User: What is the target?

Model: It is a DUF995 domain-containing protein from Paracoccaceae, and the sequence may cover just one domain.

User: Here are the sequences. Where does this 66-residue minibinder sit?

Target: MRALVALALLPGSALAETPLSAAEFEARSTGRTMTYARDGAVWGREQYLADRRVIWAFEGEACKYGAWQEPQPGLICFAYDDAPQDPSCWRFFDRSGKLFAQSEAAPEAGMLAVVEETPKGMVCGGLGA

Starting binder: MEELIRAFYERYKGLNSSDFSNALYALVRKNPEEYASDPVFRELFGRSPGQREAMERALRKARAAQ

Modelled complex:
């Protein structure tokens, strides 16, 4: 009766943070356009559409269109139409409501943070939708 | 500087342009102009259109972060 409380207080501080599942990421992102930044400068923007479709643009560059999937638990991989067989894979973390993204290929590059969210669609370079 | 640049290139040269630019940002972010002027840096990362695009993106982002 008394042994359960003491064990619950110690282990949690050492454990690795759990990334969002596909279901959690889909619920968090769909219907939003998110601005990603690092070191105080915008890296890019991504609009999250129905059916896991996306529109991505690096800051200052044209839009590209694609989709994401979860090939492994907690790994969110984006394949864009200009390089459909060459996905970019990320892990997403929710820290008190703020979303962070860590590259699977180069985790030492540091996380991107979502610094702005809007239900409005992106304005693509060259007057696209 | 040359040894760091070559080690980075060997480690990441197989990445797609987007992932390469993200990794390369980590290398150049604190002193982008020092890397931009380095002849080894420009030669190695200018070898293909995709690597050159990634280099230019990483430098642009690092300059914006200064």
């Amino acid at each position: 009766m008394r042994a359960l409380v003491a064990l619950a207080l110690l282990p949690g501080s050492a454990l690795a943070e759990t990334p969002l599942s596909a279901a959690e990421f889909e619920a968090r992102s769909t219907g939003r356009t998110m601005t990603y930044a690092r070191d105080g400068a915008v890296w890019g923007r991504e609009q999250y559409l129905a059916d896991r479709r996306v529109i991505w643009a690096f800051e200052g560059e044209a839009c590209k269109y694609g989709a994401w999937q979860e090939p492994q638990p907690g790994l969110i991989c984006f394949a864009y139409d200009d390089a459909p067989q060459d996905p970019s894979c990320w892990r997403f973390f929710d820290r008190s409501g703020k979303l962070f993204a860590q590259s699977e290929a180069a985790p030492e590059a540091g996380m991107l943070a979502v610094v702005e969210e809007t239900p409005k669609g992106m304005v693509c370079g060259g007057l696209g939708a | 500087m040359e040894e760091l640049i070559r080690a980075f290139y060997e480690r990441y040269k197989g990445l797609n342009s987007s992932d390469f630019s993200n990794a390369l940002y980590a290398l150049v972010r604190k002193n982008p102009e020092e890397y931009a002027s380095d002849p080894v840096f420009r030669e190695l990362f200018g070898r293909s259109p995709g690597q050159r695009e990634a280099m230019e993106r990483a430098l642009r982002k690092a300059r914006a972060a200064q």

Model: It lies across target strands carrying R38, W43, F58 and S88, acidic loops containing D39, E59, E61 and D86, and the stretch from A105 to A109. Binder helices 2 and 5 provide most of the contact, while helix 1 reaches target E108. All structures and binding effects here are predicted, not measured.

User: What does N22T+A26G do?

Model: This mutant comes out ahead of the start in the prediction and becomes the running best. Both positions are in helix 2. N22 hydrogen-bonds to target R38 and rests on W43, whereas T22 only brushes them and their neighbors. G26 keeps just a trace of alanine's contact with target A109, and binder S18 loses its packing against F58. Smaller residues may let the helix settle more comfortably, but neither mutation can be credited alone.

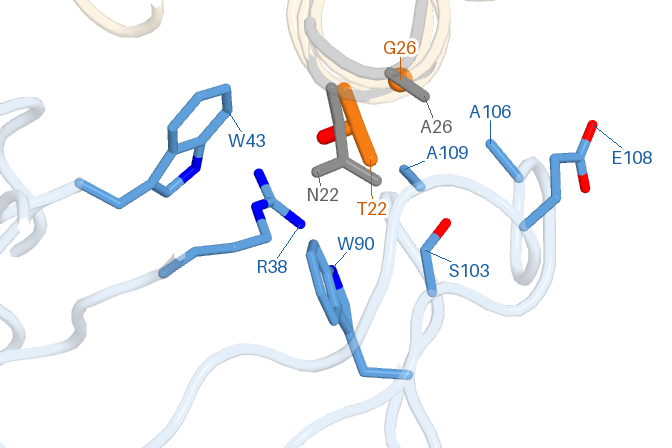
N22T+A26G near target R38, W43 and A109, with old side chains gray, new ones orange and target residues blue. Dashes in these pictures mark polar contacts in a single prediction; only those that persist from model to model count as bonds in the text.

User: What about R60Y, in helix 5?

Model: It falls behind the running best in the prediction. Arginine forms a salt bridge with target E61, while tyrosine finds no lasting partner. Binder R11 also loses its bridge to target E108. A bulky aromatic may be poorly suited to this acidic edge.

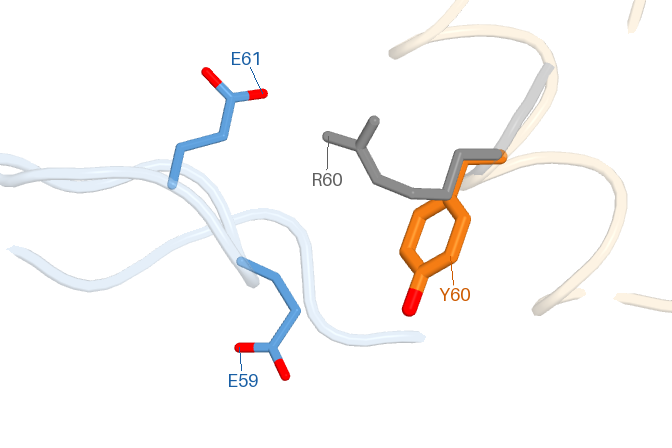
R60Y beside target E59 and E61.

User: And R57Y, one turn earlier?

Model: The prediction puts it level, so the running best stays. Tyrosine gives up arginine's salt bridge to target E61, keeps contact with F58, and adds packing against W43 and backbone hydrogen bonds to W43 and E59. Binder R11 and R60 lose their bridges too, so the gains and losses may cancel.

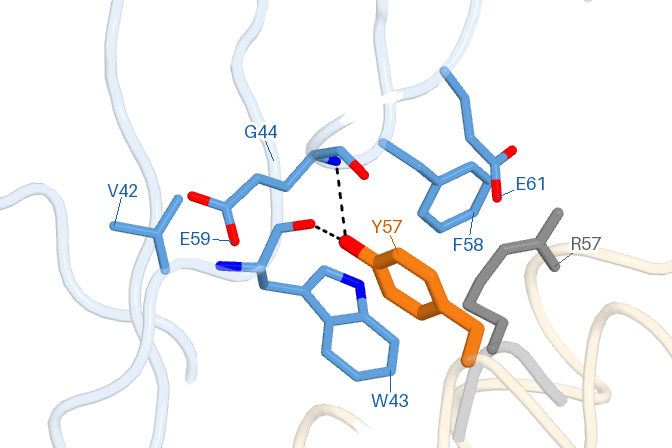
R57Y among target W43, F58, E59 and E61.

User: How does S21M fare?

Model: In the prediction it comes out behind. Serine, in helix 2, grazes target W43 and F58, and methionine presses against both. The extra hydrophobic contact brings no benefit, perhaps because space there is limited.

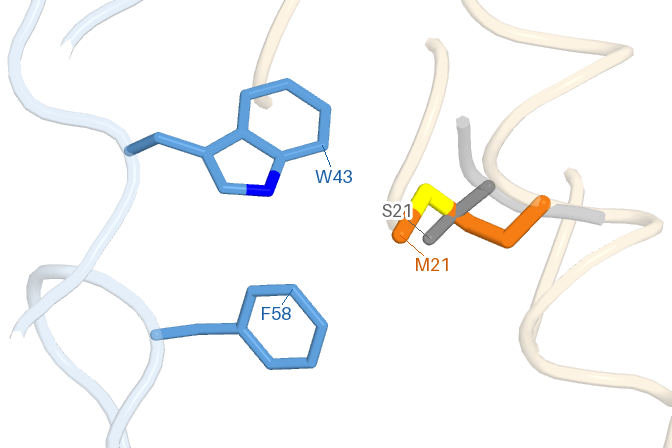
S21M next to target W43 and F58.

User: What happens with D19M+K61R?

Model: The pair lands far behind in the prediction. In the running best, D19 in helix 2 hydrogen-bonds to target S88 and lies against A105. K61 in helix 5 rests on target W43 and bonds to the backbone of W43 and E59. The mutant cannot be placed reliably, so its contacts are unknown and neither mutation can be singled out.

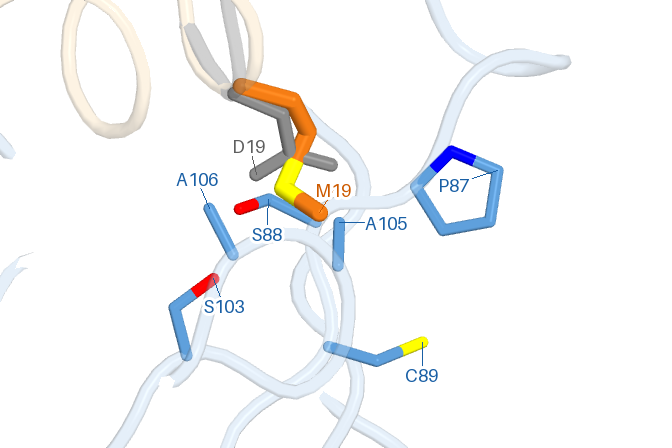
D19M near target S88 and A105, with the mutant laid onto the earlier design's pose.

User: What does T22F give?

Model: It comes out even in the prediction and is not kept. Where threonine makes glancing contacts, phenylalanine nestles against target W43, W90, S103, A109, G110 and L112. The pocket evidently has room for a ring, but binder R29 now lies near the like-charged target R38, which may offset the packing.

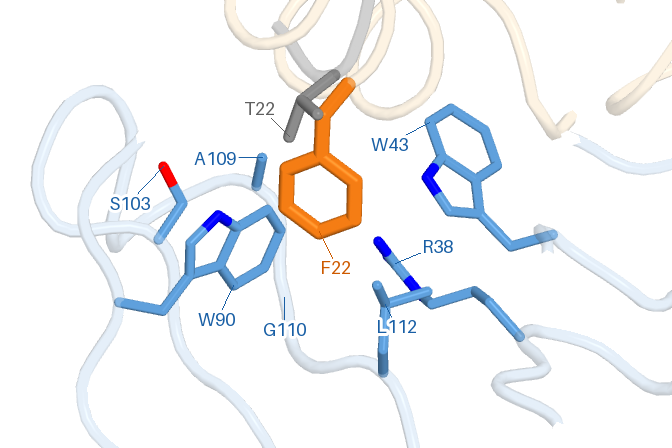
T22F among target W43, W90, A109 and L112.

User: And S21G?

Model: Glycine comes out behind in the prediction. It loses serine's light touch on target F58 and still only skims W43. Since methionine also trails, this position may want a small side chain, without glycine's tendency to loosen a helix.

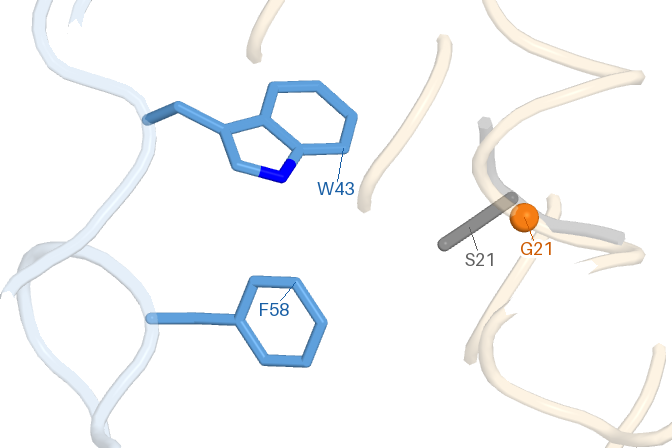
S21G near target W43 and F58.

User: What about Y25W+A64P?

Model: The prediction leaves it far behind. Y25, in helix 2, lies against target R38, D39 and W43 and hydrogen-bonds to D39, while A64, in helix 5, just grazes target A41. No dependable binding arrangement emerges for the mutant. Tryptophan lacks tyrosine's hydroxyl and proline disrupts helices, so either could be responsible.

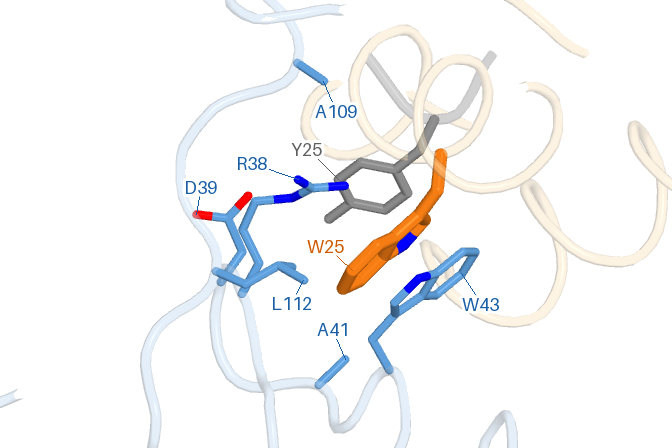
Y25W near target R38, D39 and W43.

User: How does D19E do?

Model: It comes out far behind in the prediction. Glutamate still lies against target S88 and A105 but loses the hydrogen bond to S88, and binder R11 loses its bridge to E108. With the charge unchanged, the likely issue is reach: aspartate's shorter side chain appears to position the carboxylate for that bond.

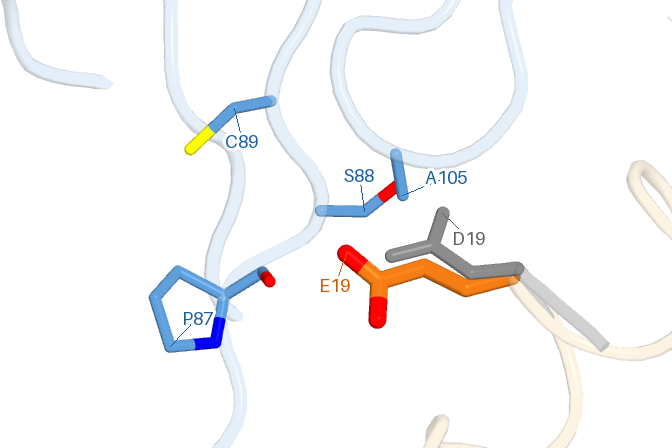
D19E beside target S88 and A105.

User: And R60E?

Model: It ties in the prediction, leaving the running best in place. The salt bridge with target E61 becomes a pairing of like charges, and binder K61 trades its backbone bond to W43 for packing against E59. The bridge therefore seems dispensable, and its loss alone cannot explain why tyrosine trails here.

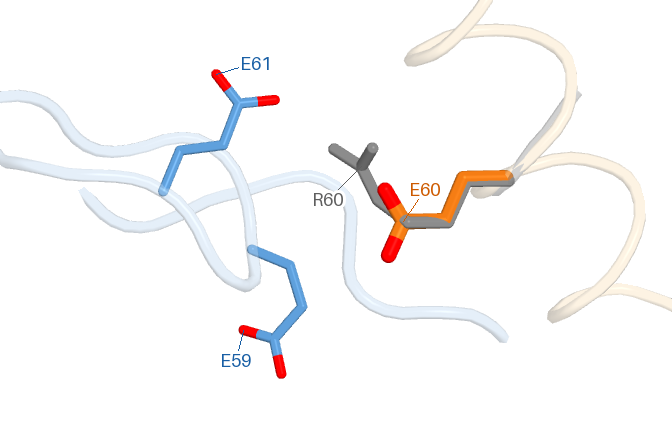
R60E beside target E59 and E61.

User: What does F45M do, in helix 4?

Model: It comes out ahead in the prediction and joins N22T+A26G in the running best. Neither side chain holds any contact with the target, and elsewhere binder K61 loses its backbone bond to W43. The contacts do not explain the gain, though a change in the binder's own packing might.

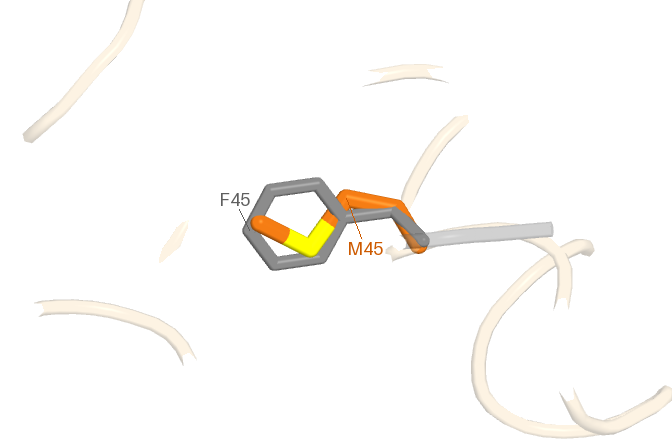
F45M, with no target residue close enough to be drawn.

User: What about S18D+R29P?

Model: This pair finishes far behind in the prediction, with no trustworthy placement on the target. Both positions are in helix 2, where S18 sits by target F58 and R29 forms a salt bridge with D39. Aspartate adds negative charge near an acidic surface, and proline removes the bridge and may bend the helix. Their effects cannot be separated.

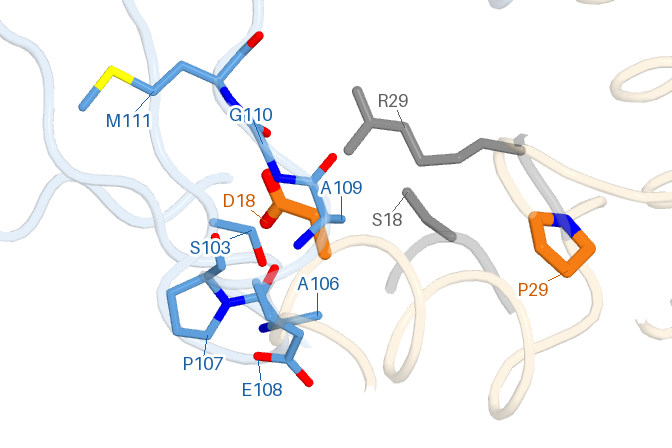
S18D+R29P laid onto the earlier design's pose, with target residues including S103, A106 and A109.

User: And E34R, in helix 3?

Model: The prediction has it level, and it is not carried forward. Neither residue engages the target, which probably explains why reversing the charge matters so little.

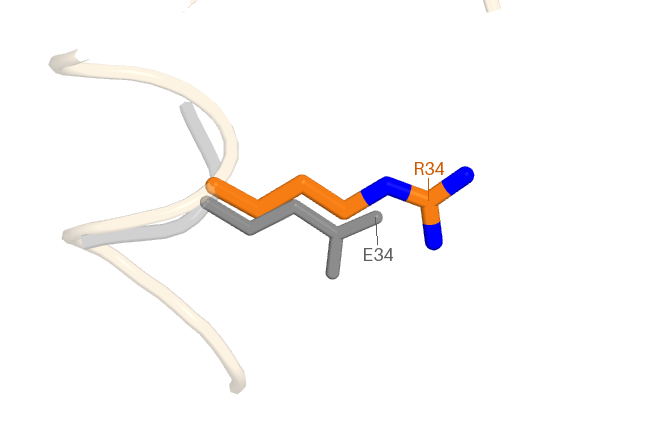
E34R, with no target residue near enough to show.

User: How does K61V fare?

Model: Valine comes out ahead in the prediction and enters the running best. It keeps lysine's contact with target W43 but gives up the backbone bond to E59, which binder R60 now makes. Binder S21 and R57 also settle against W43. A compact hydrophobic side chain may let its neighbors close around that ring.

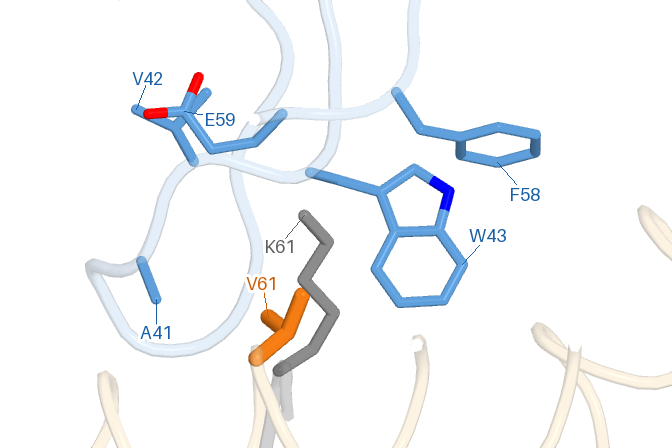
K61V near target W43 and E59.

User: What happens with A23G, in helix 2?

Model: It drops far behind in the prediction. Both residues only skim target A106, yet the binder shifts. Its L15 leaves target A105, its N16 moves its packing from D86 to S88, and its S17 and S18 bond to target K64 and S88. Alanine may be steadying the helix in a way these new bonds cannot replace.

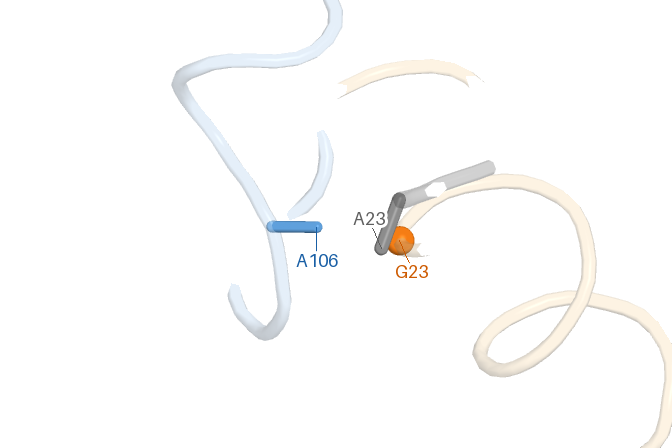
A23G beside target A106.

User: And A64L?

Model: It comes out even in the prediction and is not kept. Leucine, like alanine, only brushes target A41, so the added bulk seems to go unused. Binder T22 gains a hydrogen bond to target R38, without evident benefit.

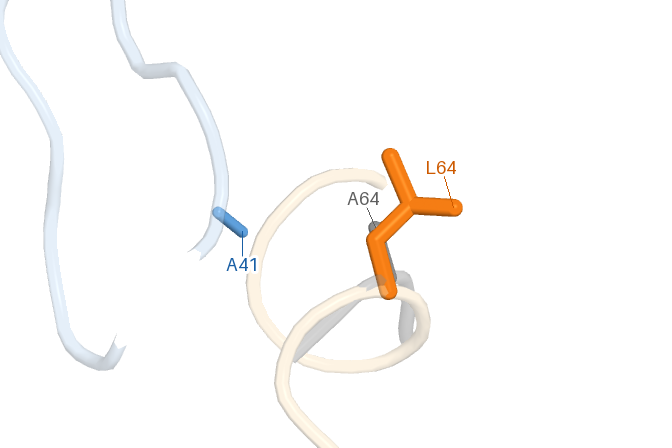
A64L beside target A41.

User: Which design is best overall?

Model: N22T+A26G+F45M+K61V, which comes out far ahead of the start in the prediction and has a confidently modelled interface.

Final binder: MEELIRAFYERYKGLNSSDFSTALYGLVRKNPEEYASDPVFRELMGRSPGQREAMERALRVARAAQ

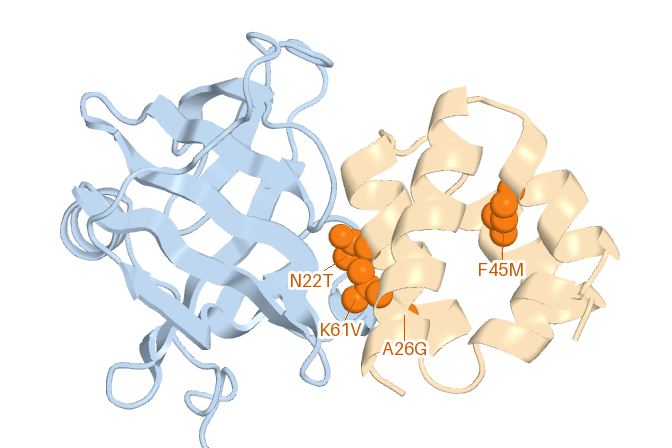
The final complex, with the target pale blue, the binder pale orange and side chains that differ from the start as orange spheres.

User: What does this target want from a binder?

Model: The predictions favor close packing around target W43, supplied by binder S21, Y25, R57 and a compact valine at 61. Polar contacts surround it: binder D19 meets target S88, Y25 and R29 meet D39, and R11 and Y12 meet E108. Aspartate at 19 is strongly preferred to glutamate, whereas the arginines facing target E61 look replaceable, by tyrosine at 57 or glutamate at 60.

They also favor serine at 21, alanine at 23, threonine at 22 together with glycine at 26, and methionine at 45, away from the interface. Extra bulk at 22 or 64 brings no predicted gain. Avoid methionine or glycine at 21, glycine at 23 and tyrosine at 60. Helical prolines also warrant caution, though they appear here only alongside other mutations.